The surface covered by this minibinder is a largely hydrophobic stretch of a bacterial protein, where one face of a helix lies beside an exposed β-strand edge. The target is a peptidase M15A C-terminal domain-containing protein, and the sequence shown may be just one domain of it.

Target sequence: MGNLSAHFSREEFACPCGCGLCEPKKELVDLLEEMRKTLGAPVRINSGLRCEAHNQAVGGKDSSAHLCGEAADVSAEGGEKLFSAARAGFLAGAKRIGIGKNFVHVDVSGALPSPRLWTY

Starting binder: SFQEFDINPKGLSKRQAMAIIEAIIRILGIPYEPEMSKEEILKELEEALKEGLISKKTFEELKKAL

Predicted complex (target, then binder):
């Protein structure tokens, strides 16, 4: 049992710089719980909250949904996991989905163009 | 390479979503054992286009990956 939901806790979303940002939006957590149900397996969050400094350091855009707790990058190593994670995002109703070679970005941004699907 | 597609992910059937994802994995060049044939993928893409769930531009881009 997590401290945000049945399967997710704040520390999974923490900005790696140690600044203390770790609180994602409830809507994002709800989306990730739906994805977990579809996957039938734990979801690993590679990136959740990013402070401005960390976001710049990893090449994120100034308008990144990670800055405001609206986005998560879900780990997906290998083609089968990439397929499964992307499918779970689609079925959970994420409006914004980015597909990388080893991760899937999902976000619930209200301010960014929607709907959107892209590749990295 | 960065590439955007005109798709409403929420509106797709399960099979349409599968077809789109398999096409995208081909664009990305990641090894993957396909669940659907090229003909099956194309059929689902044509259906999504007819339903207005993907644009003609997106349809042509995904079809090129097959």
């Amino acid at each position: 049992m997590g401290n945000l939901s049945a399967h997710f806790s704040r520390e999974e979303f923490a900005c790696p710089c140690g600044c203390g940002l770790c609180e994602p939006k409830k809507e994002l957590v709800d989306l990730l719980e739906e994805m977990r149900k579809t996957l039938g397996a734990p979801v690993r969050i590679n990136s959740g909250l990013r402070c401005e400094a960390h976001n710049q350091a990893v090449g994120g855009k100034d308008s990144s949904a990670h800055l405001c707790g609206e986005a998560a990058d879900v780990s997906a190593e290998g083609g089968e996991k990439l397929f499964s994670a992307a499918r779970a995002g689609f079925l959970a109703g994420a409006k914004r989905i980015g597909i990388g070679k080893n991760f899937v970005h999902v976000d619930v941004s209200g301010a960014l163009p929607s709907p959107r699907l892209w590749t990295y | 390479s960065f590439q955007e597609f005109d798709i409403n992910p929420k509106g797709l059937s399960k099979r349409q979503a599968m077809a789109i994802i398999e096409a995208i994995i081909r664009i990305l060049g990641i090894p993957y054992e396909p669940e659907m044939s090229k003909e099956e993928i194309l059929k689902e893409l044509e259906e999504a286009l007819k339903e207005g769930l993907i644009s003609k531009k997106t349809f042509e881009e995904l079809k090129k990956a097959l």

All structures and binding effects here come from computation, not experiment. Binder residues mentioned are numbered 35 or lower, and target residues 61 or higher. Initially, the binder's first strand pairs with the target's L117 and T119, while its first helix lies across F83, F90 and I99. Each variant is built on the current lead and compared with it.

E4→D shortens a binder strand residue that only grazes the target's R116, L117 and W118. The substitution is predicted to diminish binding. D4 forms a salt bridge with R116, so the contacts do not explain the loss.

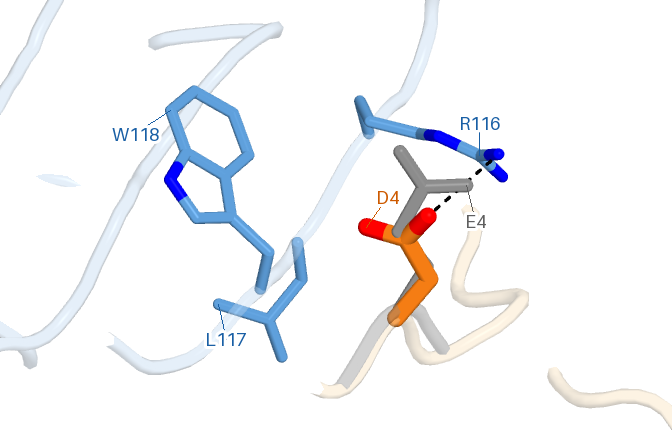
E4→D beside target R116, L117 and W118, with the old side chain gray, the new one orange and target residues blue. Here and below, any dashes link polar atoms that lie close in one sampled model; the text goes by what most predictions agree on, which may be fewer bonds.

Y32→R replaces a loop tyrosine resting against the target's G79, E80 and F83. It is predicted to boost binding greatly, and the variant becomes the current lead. Arginine keeps all three contacts and adds a salt bridge with E80. Its long aliphatic stem probably preserves the packing while its positive tip complements the acid.

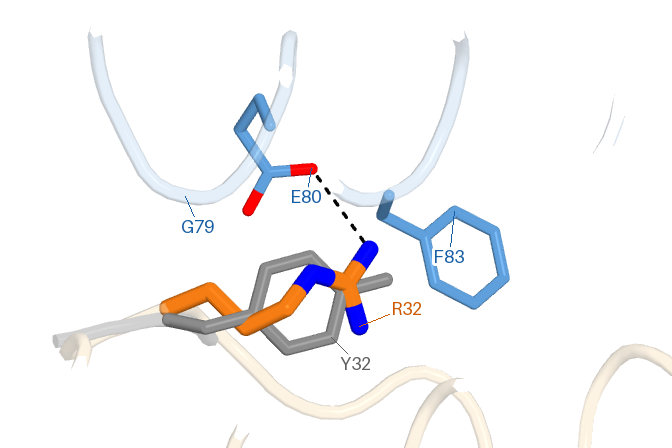
Y32→R with target G79, E80 and F83.

In F5→V + I20→W + I25→A, the old F5 pairs with L117 and packs against L117 and T119, I20 brushes L117, and I25 sits on L82 and F83. Predicted binding drops sharply, and no reliable bound arrangement emerges. Shrinking two packing residues may be responsible, as may the bulky tryptophan.

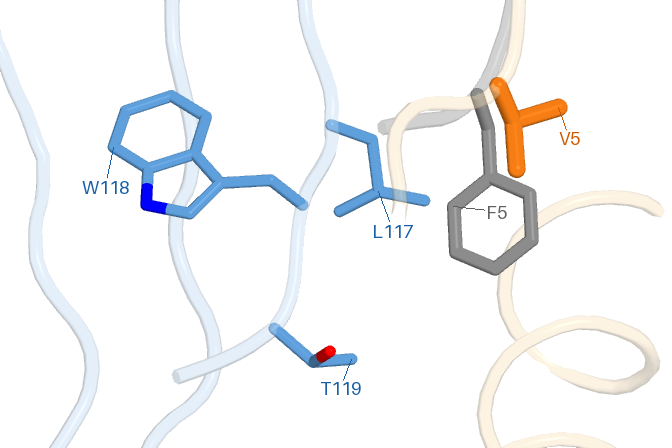
F5→V with target L117, W118 and T119.

L28→A trims a helix residue lying against the target's I99, K101 and T119. This is predicted to diminish binding severely. Alanine hardly reaches K101 and T119, the binder shifts, and R32 stops packing against E80. Leucine's bulk likely helps seat this end of the helix.

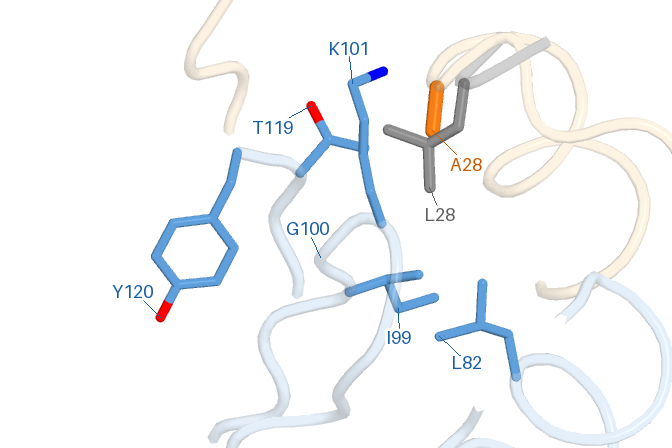
L28→A with target I99, K101 and T119.

I25→Y puts an aromatic ring where isoleucine meets the target's L82 and F83. The result is a large predicted loss of binding. Y25 contacts L117 instead, and the displaced binder loses the contacts of L12 and A17 with F90 and of I30 with K101. The ring seems too big for the original space.

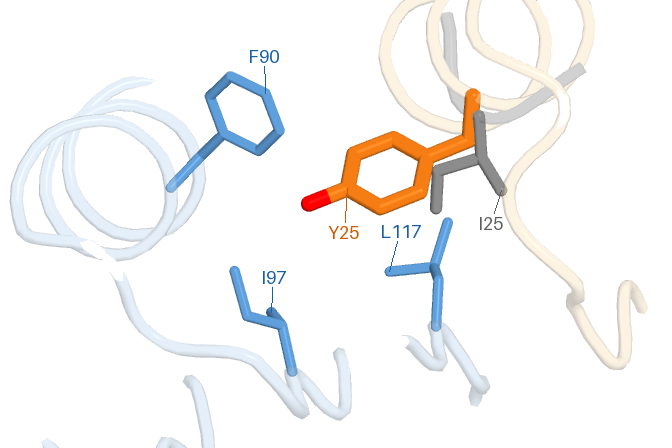
I25→Y with target F90, I97 and L117, the old binder overlaid on the new pose.

E4→Q + L12→R + I25→T alters the light contact with L117 and W118, a loop contact with F90, and the packing on L82 and F83. Together they are predicted to diminish binding. Q4 hydrogen-bonds to R116, and R12 to the backbone of F90 and A94, but T25 retains only F83. The new polar bonds may not repay the lost packing, though no substitution is isolated.

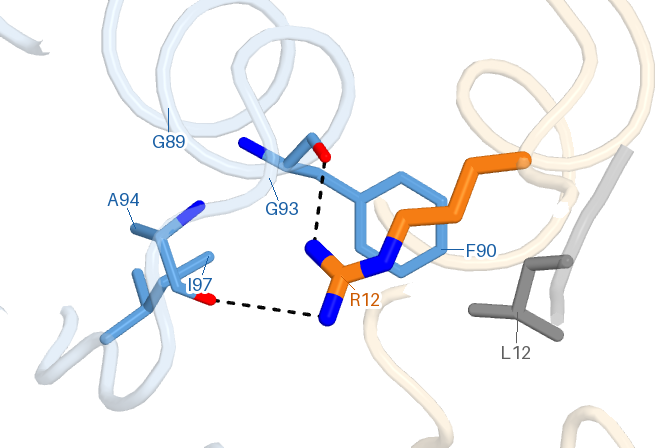
L12→R with target F90, G93 and A94.

F5→Y + I25→A + R32→Y changes the residue on L117 and T119, the one on L82 and F83, and the partner of E80. Computed binding falls steeply. The binder adopts another pose, with Y5 making no consistent contact, Y32 against L117 and A25 just grazing it. Disturbing three attachment points at once probably undoes the original fit.

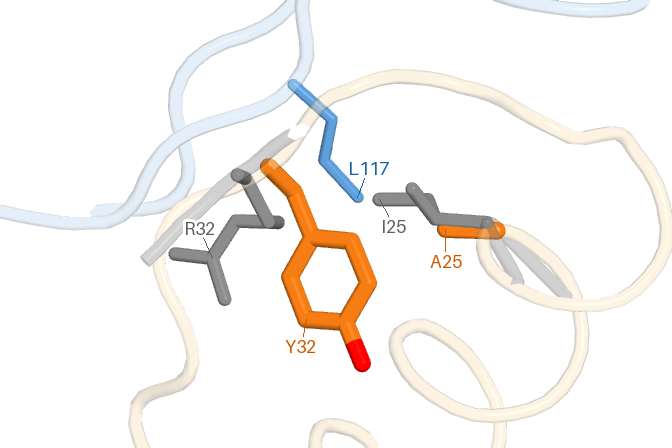
R32→Y and I25→A with target L117, the old binder overlaid on the new pose.

E4→W enlarges the strand residue that skims L117 and W118. Predicted binding is essentially unchanged, so the current lead stays. W4 packs against R116 and W118, and binder F2 picks up Y120. The site appears to have room for a ring without needing one.

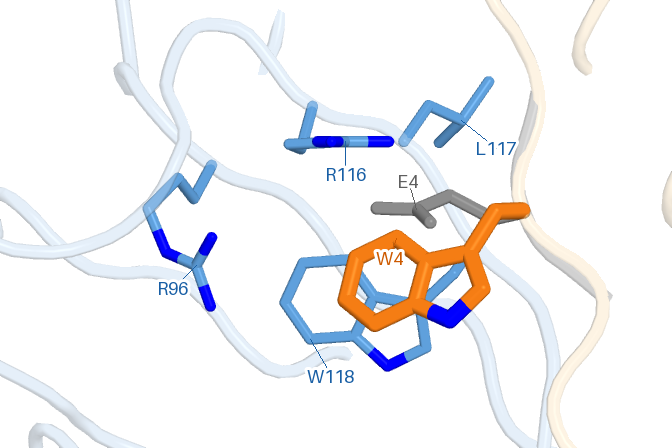
E4→W with target R116, L117 and W118.

A17→Y enlarges a helix residue facing the target's F90. It is predicted to boost binding and joins R32 in the current lead. Tyrosine reaches both F90 and L117, plausibly filling space that alanine leaves empty. The binder's strand also slides: F5 pairs with T119 instead of L117, and D6 gains W118 and a salt bridge with R116. Either effect could contribute.

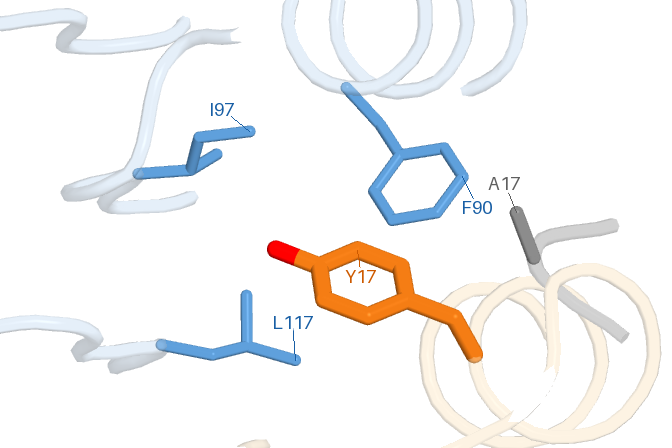
A17→Y with target F90, I97 and L117.

I7→Y + P9→W + I20→M replaces two loop residues lying along P115, R116 and L117, plus a helix residue just touching L117. Binding is predicted to stay about level, and the variant is set aside. Y7 and W9 hydrogen-bond to the backbone of K95 and A94, respectively, W9 reaches F90, and M20 packs against L117. Meanwhile D6 loses its contacts, so gains and losses may cancel.

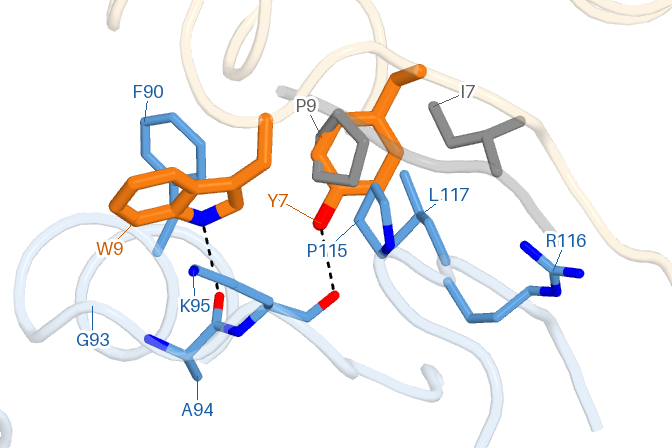
I7→Y and P9→W with target F90, A94, K95 and P115, the old binder overlaid on the new pose.

M18→K introduces a charge where methionine spans the target's F83, R87 and F90. On this lead, it is predicted to diminish binding strongly. Lysine keeps only F83, the strand slips back to its earlier pairing, and binder E35 comes near the like-charged E80. Lost packing and the nearby positive R87 could both matter, although their cost may depend on neighboring binder residues.

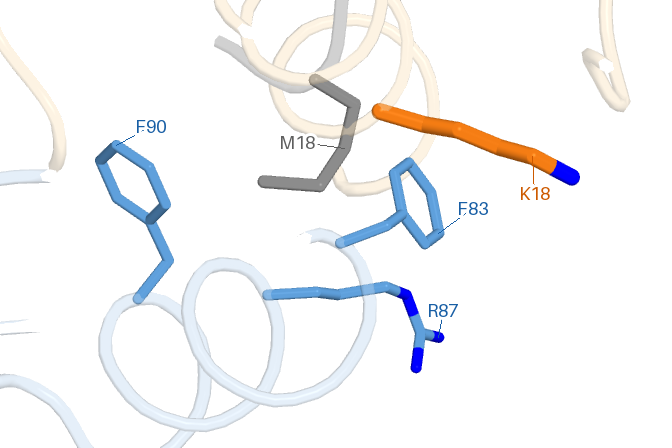
M18→K with target F83, R87 and F90.

E33→R reverses the charge of a loop residue whose backbone hydrogen-bonds to the target's E80. Predicted binding declines. The backbone bond persists, but arginine forms no salt bridge with E80, while on the strand E4 replaces D6 as the partner of R116. These contacts offer no clear explanation.

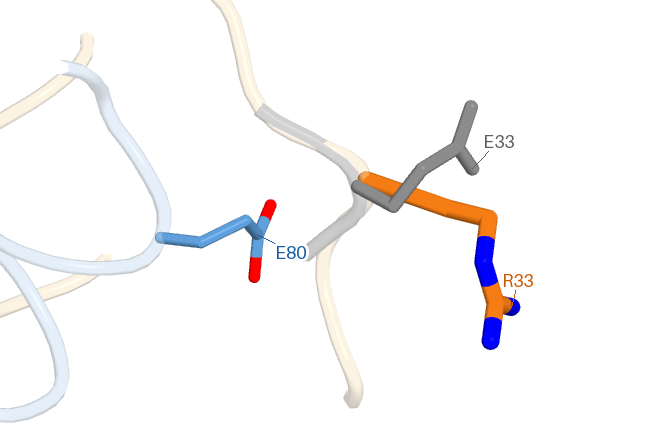
E33→R with target E80.

F2→L + I20→T + E33→D involves two marginal contacts, F2 with T119 and Y120 and I20 with L117, along with the backbone bond to E80. The combination is predicted to diminish binding. L2 packs against W118 and Y120, the other two keep their previous contacts, and the strand slips back. The cause is unclear.

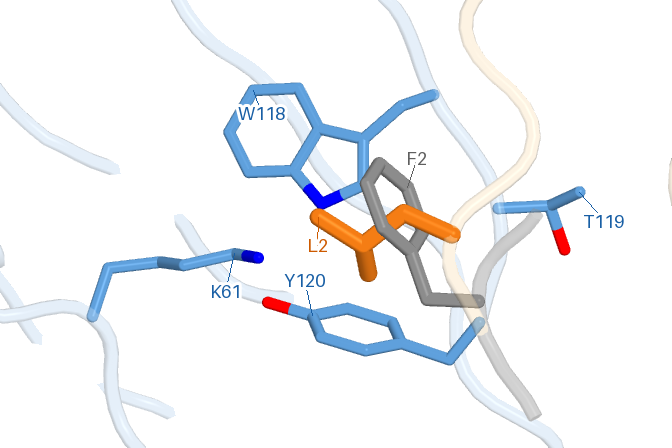
F2→L with target W118, T119 and Y120.

D6→F removes an aspartate that forms a salt bridge with R116 and lies against W118. The predicted effect is negligible, and the current lead keeps D6. Phenylalanine finds no lasting contact, while S1 and Q3 gain backbone bonds to the target. The salt bridge therefore looks dispensable.

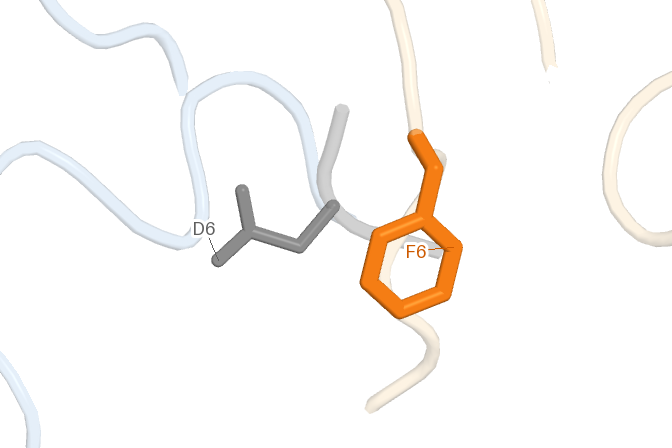
D6→F, the old binder overlaid on the new pose, with no target residue close enough to draw.

R32→Y restores the starting residue in place of the arginine on G79, E80 and F83. This is predicted to diminish binding drastically. Tyrosine touches the same three residues but cannot form the salt bridge. Although the strand also slips, the matching results in both directions suggest that the charge pair is what counts.

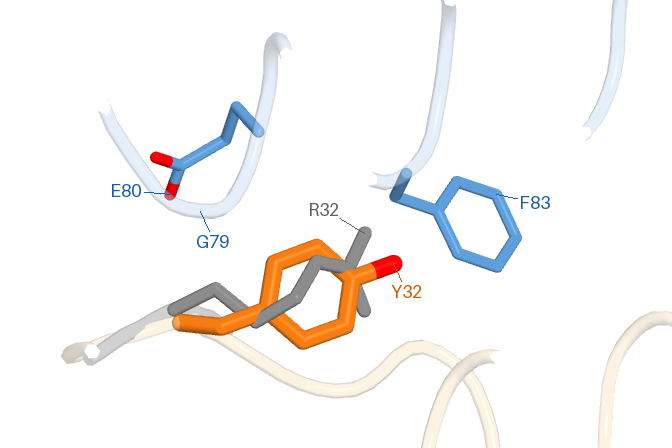
R32→Y with target G79, E80 and F83.

In E4→Y + Y17→M + M18→K, the old E4 has no stable contact, Y17 touches F90 and L117, and M18 covers F83, R87 and F90. The trio is predicted to boost binding and becomes the current lead. Y4 packs against R116 and W118, M17 keeps F90, K18 keeps F83, and the strand regains its original pairing. Since K18 alone fared badly, its effect seems to depend on context, but no single substitution can take the credit.

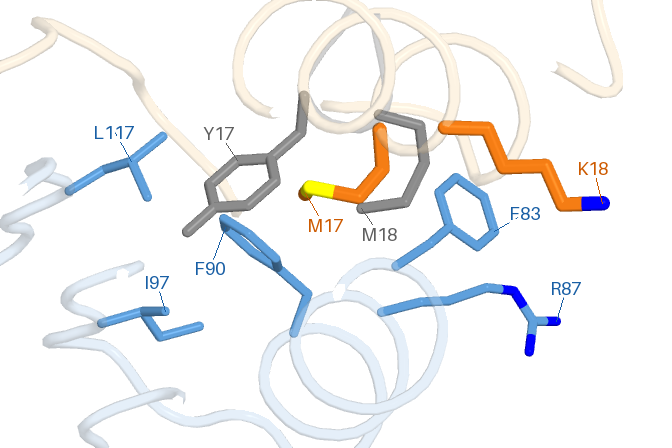
Y17→M and M18→K with target F83, R87, F90 and L117.

L28→G strips away the side chain contacting I99, K101 and T119. Binding is predicted to suffer heavily. Glycine scarcely touches K101, and binder I7 loses F90. As with alanine, missing hydrophobic bulk is the likely cause, and glycine may also loosen the helix.

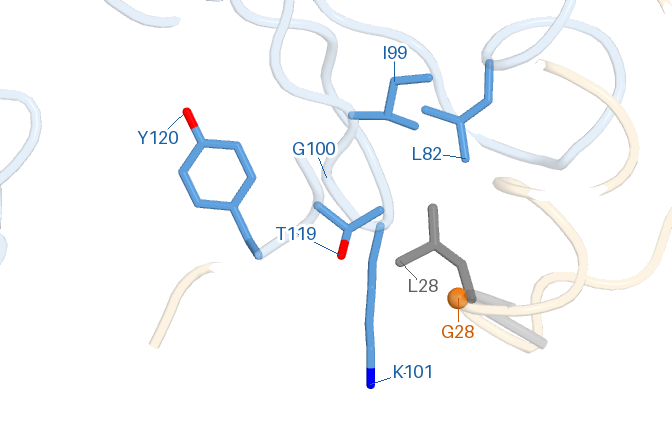
L28→G with target I99, K101 and T119.

Q3→S + Y4→W + L28→E changes the residue paired with T119, the ring on R116 and W118, and the leucine on I99, K101 and T119. The set is predicted to diminish binding greatly, and the binder has no dependable placement. A charge against hydrophobic I99 is the main suspect, given the other results at position 28, but it is not tested alone.

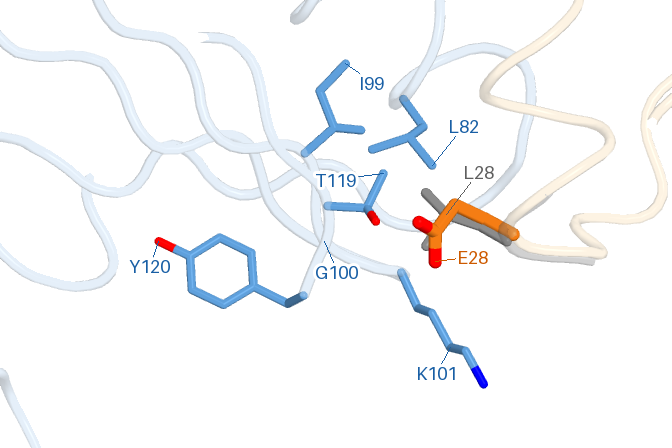
L28→E with target I99, K101 and T119, the variant overlaid on the earlier design's pose.

I7→R + K18→S + I25→V replaces residues packed against F90 and L117, against F83, and against L82 and F83, respectively. A large drop in binding is predicted. S18 hydrogen-bonds to R87, but R7 only brushes P115, V25 nearly loses both its partners, and the strand pairing changes. Thinner hydrophobic packing at several sites is a plausible cause.

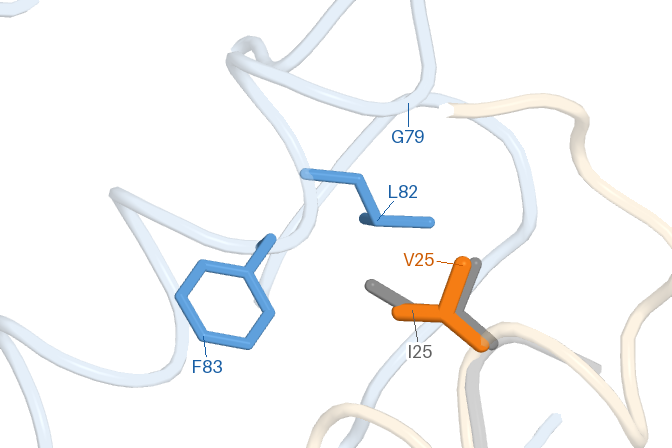
I25→V with target G79, L82 and F83.

The best design overall carries E4→Y + A17→M + M18→K + Y32→R relative to the start. It has a confidently modelled interface and is predicted to bind far better than the starting binder.

Its sequence: SFQYFDINPKGLSKRQMKAIIEAIIRILGIPREPEMSKEEILKELEEALKEGLISKKTFEELKKAL

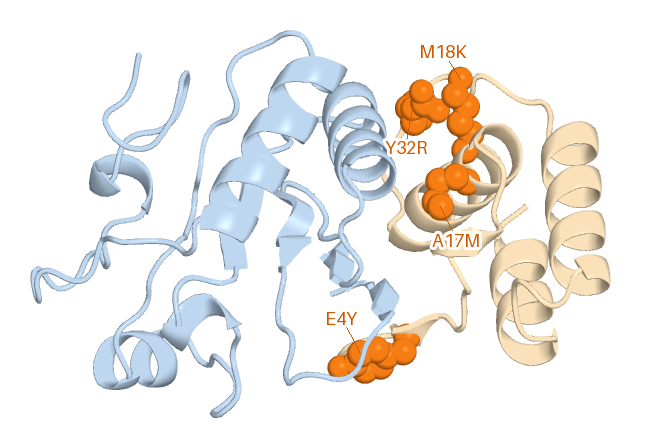
The final complex, with the target pale blue, the binder pale orange and side chains that differ from the start as orange spheres.

For this target, the predictions most clearly favor arginine at binder position 32, paired with the target's E80, and leucine at 28, against I99, K101 and T119. They also favor isoleucine at 25, on L82 and F83, since every variant changing it fares worse, although only tyrosine is tested alone. Binder I21 and I24 complete this hydrophobic face but are never varied.

Near the target's F90, position 17 seems to suit a sizeable side chain such as tyrosine or methionine, chosen together with position 18. Along the target's strand, the best design pairs Q3 with T119 and F5 with L117, and an aromatic residue at 4 is tolerated beside R116 and W118.

The predictions argue against shrinking L28, changing the size of I25, removing the charge at 32, or introducing K18 by itself. They also give little reason to pursue salt bridges with R116, which show no clear benefit.